Side-chain replacements in a minibinder for a Methanococcus TPR repeat

The target was a TPR repeat from Methanococcus.

Target sequence: MRDILKKELILLGILISISFAGCVDQNPEEYYSKGILQYDDGNYTESIDLFEKAIQLNPEESKYWLMKGKALYNLERYEEAVDCYNYVINVIEDEYNKDVWAAKADALRHIEGKEVEAEIAEARAK

Starting binder sequence: SLNSEENEKIKARARIIISMLRALFKEKYDKMKASDGEEKKKLKKIIDKINDAITALDLIIIILEQ

This is the structural model for those sequences.
Amino acid sequence: MRDILKKELILLGILISISFAGCVDQNPEEYYSKGILQYDDGNYTESIDLFEKAIQLNPEESKYWLMKGKALYNLERYEEAVDCYNYVINVIEDEYNKDVWAAKADALRHIEGKEVEAEIAEARAK
Amino acid sequence: SLNSEENEKIKARARIIISMLRALFKEKYDKMKASDGEEKKKLKKIIDKINDAITALDLIIIILEQ
């Protein structure tokens, strides 16, 4: 009896912790803010994980994708950064977001054979 | 002028095609995220080609806006 009750209390504690963590962690702006803190500290891999969590909760927010792309850029993962920016432009259709176009142009300049595409992105950033 | 009117028609057609390509991009992107291995790589290549087509049409629009 005592061993069974102890196991049930441990499982309940785990379930409560999971439920509480889920409630706290379901705010995409909280994940985004934590991601910004990691990004500013230069912890780009951790910042990407946090921006991905924000994206999972709200994939239509351009700033989450922009900051994930900038973190990827700082890790020299330029094609993946461009993929983030293309999602903003092509899926979210935030096509007048000059910050995204500028970031895309910057990333494209590091990709061999993408010079024309970089010029087009820079023209859209103006 | 007639050239100006024709340029506006070309730009309008390009924007319609871009809109259709963006819908296809979103479809393939969603499939790629749900995929792994060789299927994911195949879908990534398709997405890149769709974006290349959008970029080319956007260049036409930029040129005609001069």
């Amino acid at each position: 009896m005592r061993d069974i009750l102890k196991k049930e209390l441990i499982l309940l504690g785990i379930l409560i912790s999971i439920s509480f963590a889920g409630c706290v962690d379901q705010n995409p702006e909280e994940y985004y803010s934590k991601g910004i803190l990691q990004y500013d500290d230069g912890n780009y891999t951790e910042s990407i994980d946090l921006f991905e969590k924000a994206i999972q909760l709200n994939p239509e927010e351009s700033k989450y994708w922009l900051m994930k792309g900038k973190a990827l850029y700082n890790l020299e993962r330029y094609e993946e950064a461009v993929d983030c920016y293309n999602y903003v432009i092509n899926v979210i259709e935030d096509e007048y977001n000059k910050d995204v176009w500028a970031a895309k142009a910057d990333a494209l300049r590091h990709i061999e054979g993408k010079e024309v595409e970089a010029e087009i992105a820079e023209a859209r950033a103006k | 002028s007639l050239n100006s009117e024709e340029n506006e028609k070309i730009k309008a057609r390009a924007r319609i095609i871009i809109s259709m390509l963006r819908a296809l991009f979103k479809e393939k992107y969603d499939k790629m995220k749900a995929s792994d291995g060789e299927e994911k790589k195949k879908l990534k290549k398709i997405i890149d080609k769709i974006n290349d087509a959008i970029t080319a049409l956007d260049l036409i629009i930029i040129i005609l806006e001069q």

Every structure described here was a computed model, and every binding outcome was a prediction drawn from those models rather than a measurement.

The first variant combined R22Y in the binder's first helix with K44Q in its second, and it ranked far worse than the starting design. R22 had hydrogen-bonded to target N90, rested against N90 and E93, and formed a salt bridge with E95. Binder K44 had paired with target D83. Both replacements took a positive charge away from an acidic partner, which may be why the variant could not be placed reliably on the target. The starting design remained the baseline, the best design so far and the one on which the next variant was built.

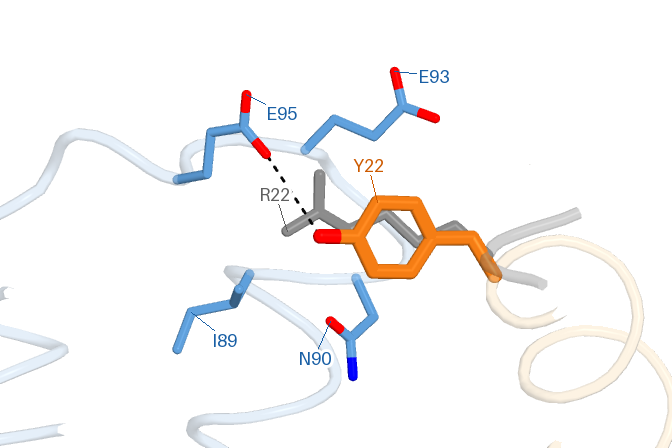
R22Y beside target N90, E93 and E95, with the old side chain in gray, the new one in orange and target residues in blue. Dashes in these pictures mark polar contacts in a single prediction; the text counts only contacts that most of the models share.

Next came F25Y, D48A and I61E, which together were predicted to improve binding. Tyrosine at 25 lay against target N90 and V91, as phenylalanine had. Alanine at 48 removed a negative charge from beside target D83, and glutamate at 61 turned a glancing contact with target R124 into a salt bridge. Elsewhere, binder R15 gained a salt bridge with target E95 but also approached the like-charged R124, while binder K44 lost its bridge to D83. No single replacement could be credited, and all three entered the baseline.

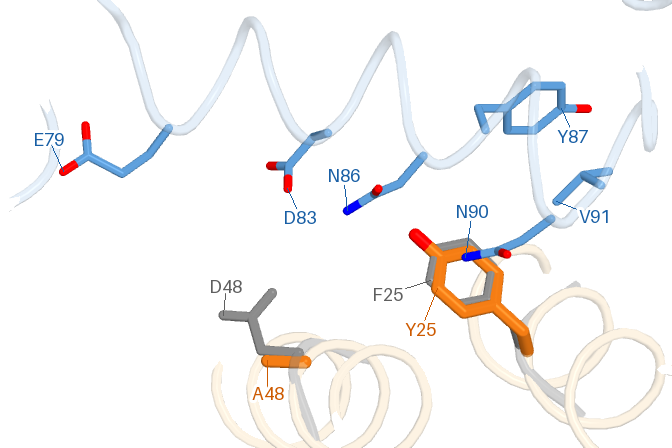
F25Y and D48A, with target residues including D83, Y87, N90 and V91.

Adding K26Y and D52N produced a far poorer predicted binder. In the first helix, K26 had leaned on target V91, and in the second, D52 had sat near target E117. Neutralizing D52 might have been expected to ease repulsion, yet the model found no convincing arrangement for the complex. A bulky ring may have fitted badly at 26, though the effects of the two replacements could not be separated.

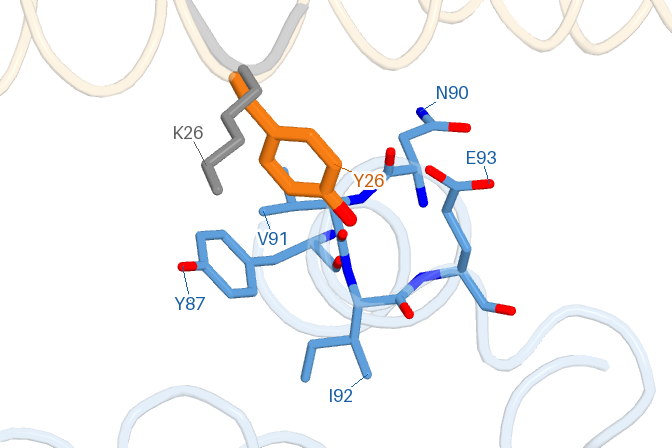
K26Y overlaid on the earlier design's pose, near target N90, V91 and E93.

The single replacement E61I, restoring the original second-helix residue, ranked better. It gave up the salt bridge with target R124, which isoleucine only grazed. Binder N51 gained a hydrogen bond to target E117, while binder R15 lost its bridge to E95 and binder D58 lost close packing against R124. Since the binder's D58 and E65 already offered that arginine acidic partners, another carboxylate may have crowded the area with negative charge. The new baseline differed from the start only by F25Y and D48A.

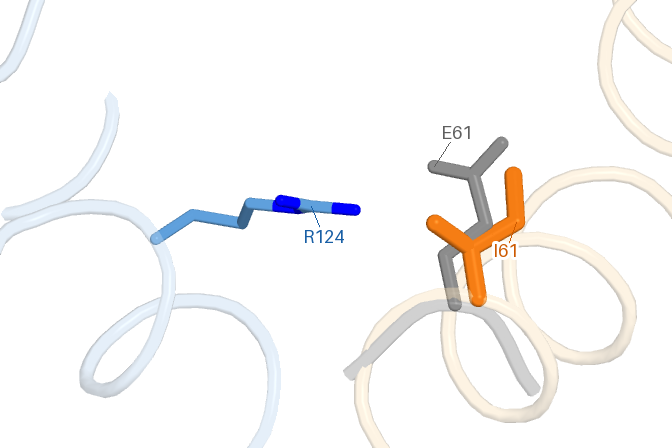
E61I beside target R124.

At the same position, I61V left the ranking about the same. Valine, like isoleucine, made only marginal contact with target R124, so the extra carbon of isoleucine appeared to contribute little. The baseline kept I61.

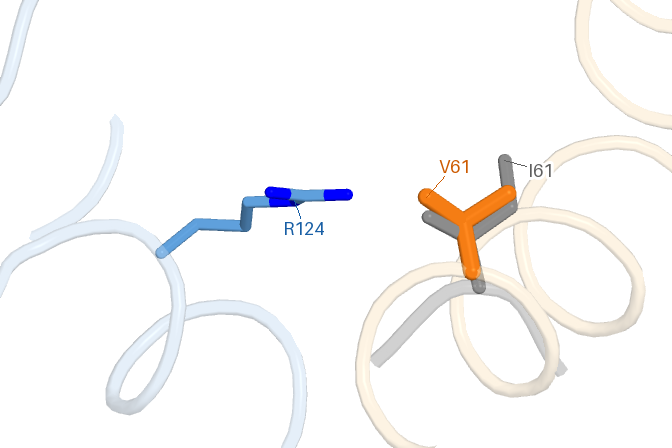
I61V and target R124.

A variant carrying N51D, I54E and D58S, all in the second helix, was predicted to impair binding severely. N51 had hydrogen-bonded to target E117, I54 had brushed target N90, and D58 had formed a salt bridge with target R124. No dependable complex emerged, but chemistry suggested possible causes. Aspartate at 51 swapped a hydrogen-bond donor for a negative charge facing a glutamate, and serine at 58 had no charge to offer the arginine.

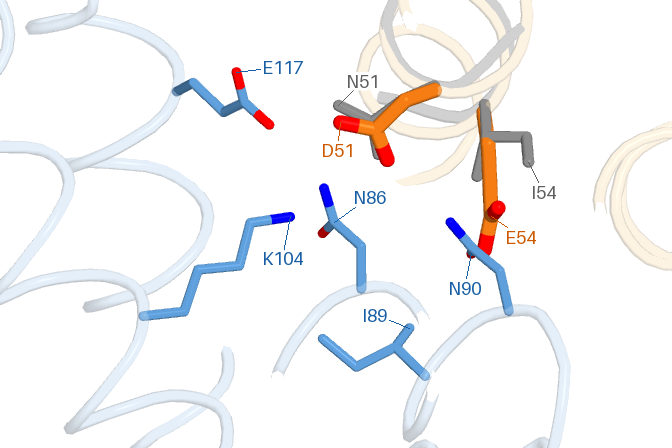
N51D and I54E on the earlier design's pose, with target N86, N90, K104 and E117.

With R22D, Y25F, K49A and E65S together, the design ranked far below the baseline. Its position on the target became uncertain, leaving only the old contacts as a guide. R22D reversed the charge that had paired with target E95, and E65S removed a partner of target R124. Y25F took the hydroxyl off the ring lying against target N90 and V91, whereas binder K49 had made no lasting contact. Several of these changes could have contributed.

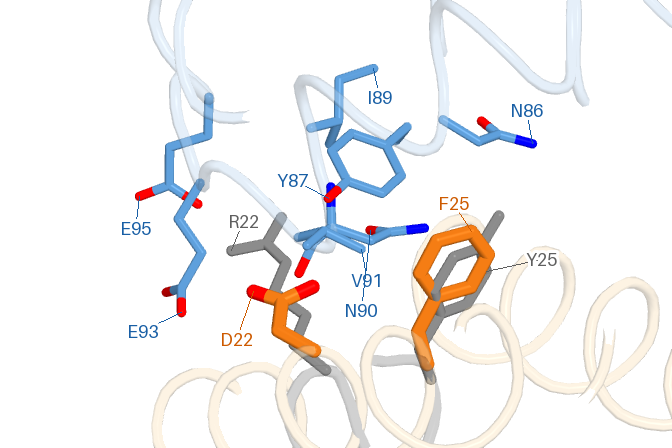
R22D and Y25F superimposed on the earlier design's pose, near target N90, V91, E93 and E95.

The pair R22E and Y29Q also gave a much poorer predicted binder. Glutamate at 22 put an acid where arginine had met target E93 and E95, and glutamine at 29 removed an aromatic ring that had rested against target Y87. Repulsion and lost packing were both plausible, although the modeled complex was too uncertain to show either.

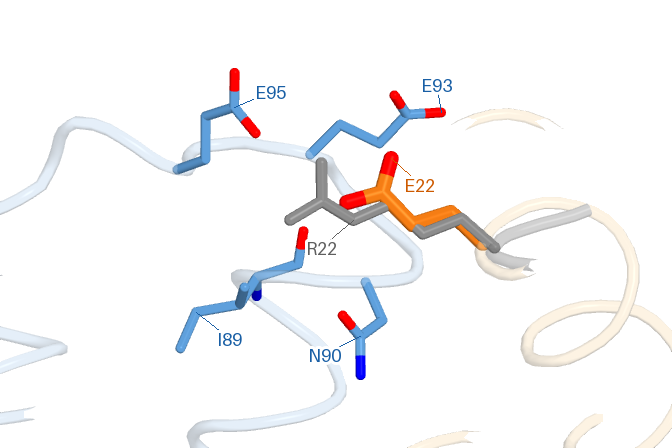
R22E on the earlier design's pose, beside target N90, E93 and E95.

Another variant combined R22L, Y25L and I54T, and ranked far worse, again without a well-defined binding position. Leucine at 22 could supply neither the hydrogen bond to target N90 nor the salt bridge to E95. Leucine at 25 lacked the flat ring that had covered target N90 and V91, and threonine altered a light touch on N90. Aromatic, acidic and aliphatic substitutes for R22 had now all accompanied large drops, which suggested that the arginine mattered, though none had been tested alone.

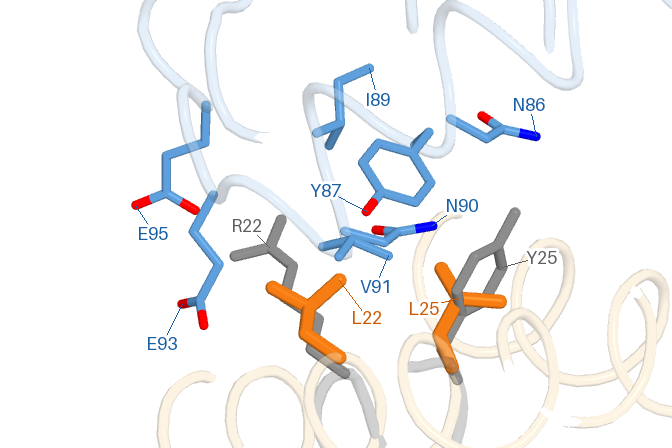
R22L and Y25L overlaid on the earlier design's pose, with target N90, V91, E93 and E95.

On its own, E65M was predicted to impair binding greatly. Glutamate at this end of the second helix had formed a salt bridge with target R124, whereas methionine made no persistent contact with the target. The two side chains have similar reach, so the loss of charge was the likely cause. Acidic partners of R124 were evidently not interchangeable, since removing the one at 61 had helped.

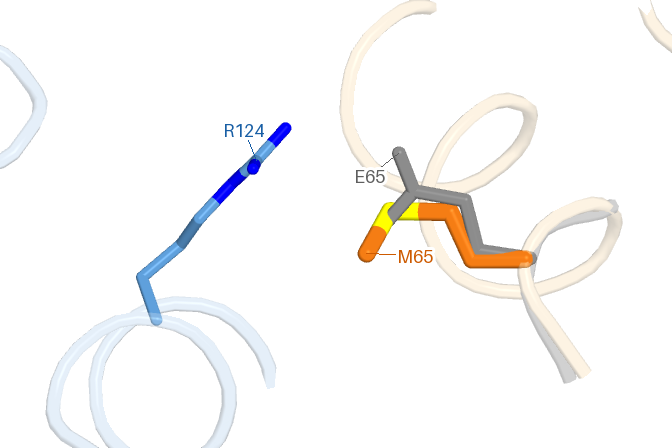
E65M next to target R124.

K26E, also made alone, ranked far worse. Lysine had lain against target V91 without a salt bridge, and with glutamate the binder had no reliable placement. The shorter side chain may have offered valine less nonpolar surface, or its charge may have been unwelcome near the target's acidic loop containing E93 and E95.

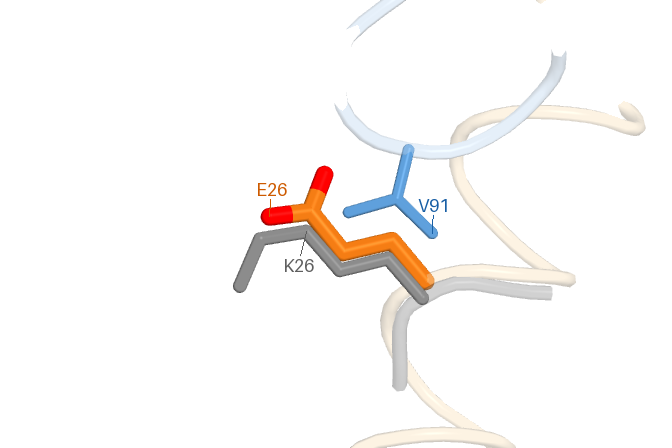
K26E beside target V91.

The second-helix replacements I54N, T55H and I62F made a far poorer predicted binder. I54 had been in slight contact with target N90, T55 had sat against E117, and I62 had nestled against I120 and R124. Histidine and phenylalanine brought larger rings to closely packed positions, so crowding was a reasonable guess, but there was no trustworthy complex to check it against.

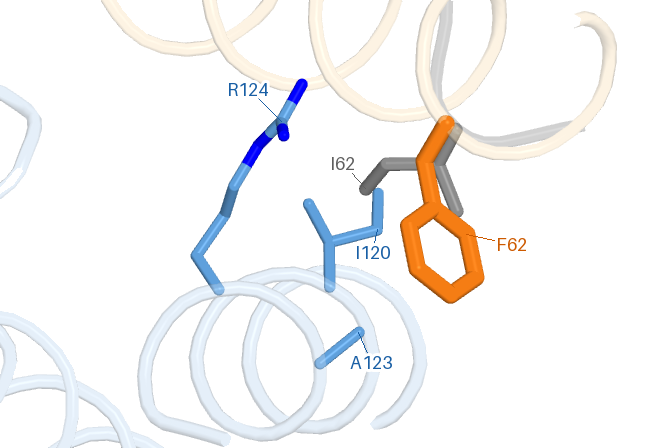
I62F on the earlier design's pose, with target I120, A123 and R124.

Y25F by itself ranked far below the baseline. Tyrosine had rested on target N90 and V91, and removing just its hydroxyl left the binder without a settled position. This argued for keeping tyrosine, but the contacts did not explain why: the hydroxyl had shown no hydrogen bond to the target, and phenylalanine had touched the same residues in the starting design.

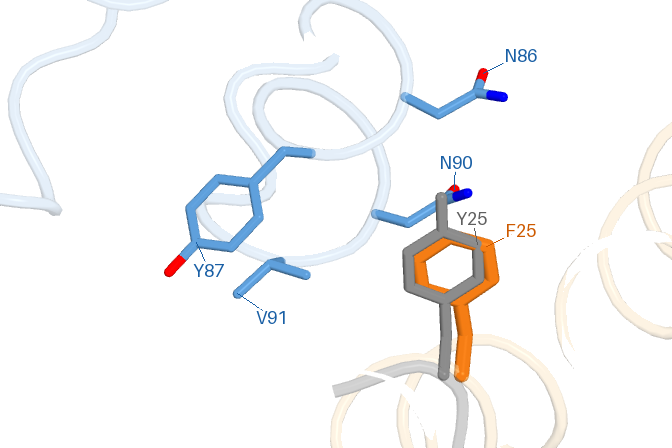
Y25F among target N86, Y87, N90 and V91.

K28Y in the first helix and K42E in the second were together predicted to improve binding. Neither position held a steady contact with the target before or after, so the interface offered no direct explanation. An effect on the binder's own helices or its overall charge was possible. Both replacements joined the baseline.

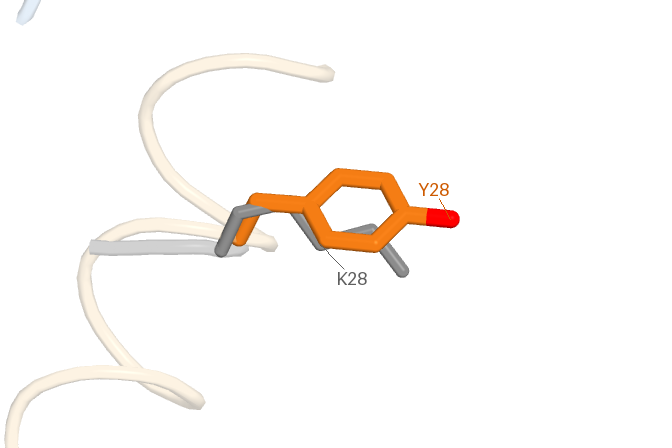
K28Y, with no target residue near enough to be drawn.

A variant with K26H, K45E, I47V and A48D ranked better than that new baseline. Histidine at 26 preserved the contact with target V91, showing that the position did not strictly need lysine and could accept a small ring. Binder positions 45 and 47 still made no consistent target contact. Aspartate at 48 brought back the like-charge approach to target D83, but binder K44 regained its salt bridge with D83, and binder N51 added a hydrogen bond to target N90. Those gains may have outweighed the repulsion, although the replacement responsible was not isolated. All four were carried forward.

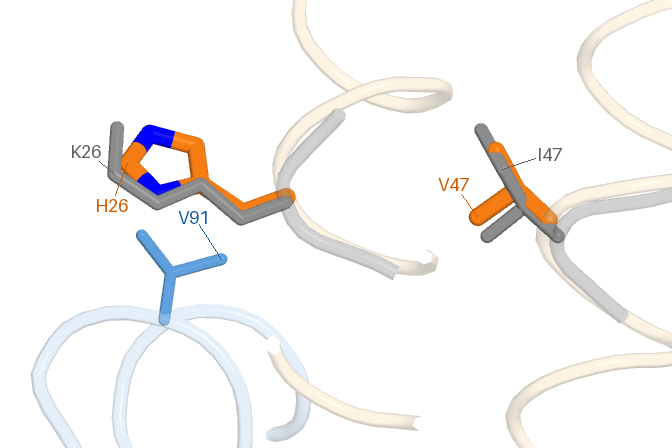
K26H and I47V, with target V91.

Combining Y25K with E65F was predicted to impair binding sharply. Lysine replaced the aromatic ring against target N90 and V91, and phenylalanine removed the charge that had paired with target R124. The variant could not be positioned with confidence, and its drop agreed with the earlier single replacements at both sites. Neither replacement was kept.

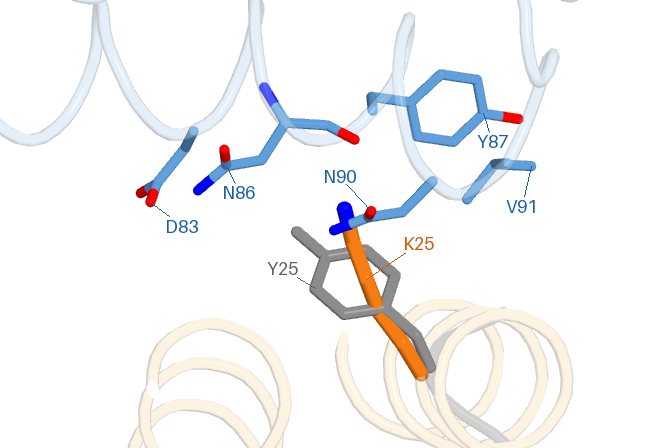
Y25K superimposed on the earlier design's pose, near target Y87, N90 and V91.

The best design overall carried F25Y, K26H, K28Y, K42E, K45E and I47V, with positions 48 and 61 back at their original residues. It ranked far better than the start, and its interface was predicted with confidence.

Final binder sequence: SLNSEENEKIKARARIIISMLRALYHEYYDKMKASDGEEKKELKEIVDKINDAITALDLIIIILEQ

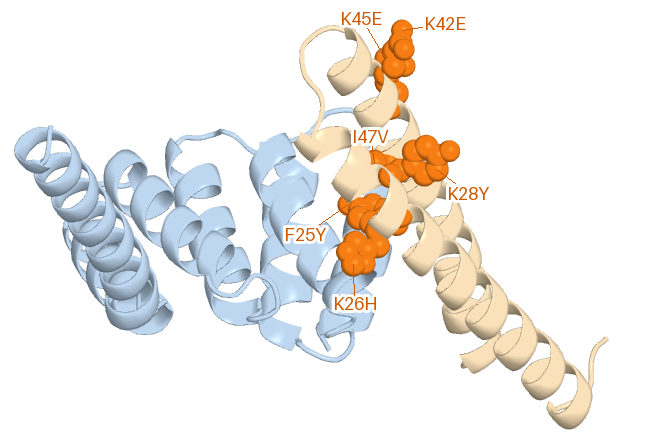
The whole final complex, with the target in pale blue, the binder in pale orange and side chains that differ from the start as orange spheres.

On the binder's first helix, the predictions favored arginine at 22 to reach target N90, E93 and E95, and tyrosine at 25 to lie against N90 and V91. Histidine or lysine suited position 26 beside target V91. Tyrosine at 29 stayed against target Y87, although it was never tested separately.

On the second helix, they favored glutamate at 65 for target R124, with isoleucine or valine at 61. The best design also kept binder K44 paired with target D83, D58 paired with R124, and N51 hydrogen-bonded to N90 and E117. Its nonaromatic T55, L59 and I62 fitted against the target helix bearing E117, I120 and R124. Support for these retained residues came only from modeled contacts and combined replacements, so it was weaker than that for Y25 and E65.

The clearest things to avoid were phenylalanine at 25, glutamate at 26 and loss of the acid at 65, followed by replacing R22 or placing rings at 55 and 62. Charge pairing alone was an incomplete guide to predicted binding: the best design did without a possible salt bridge at 61, and it tolerated the acidic D48 and D52 close to the target's own D83 and E117.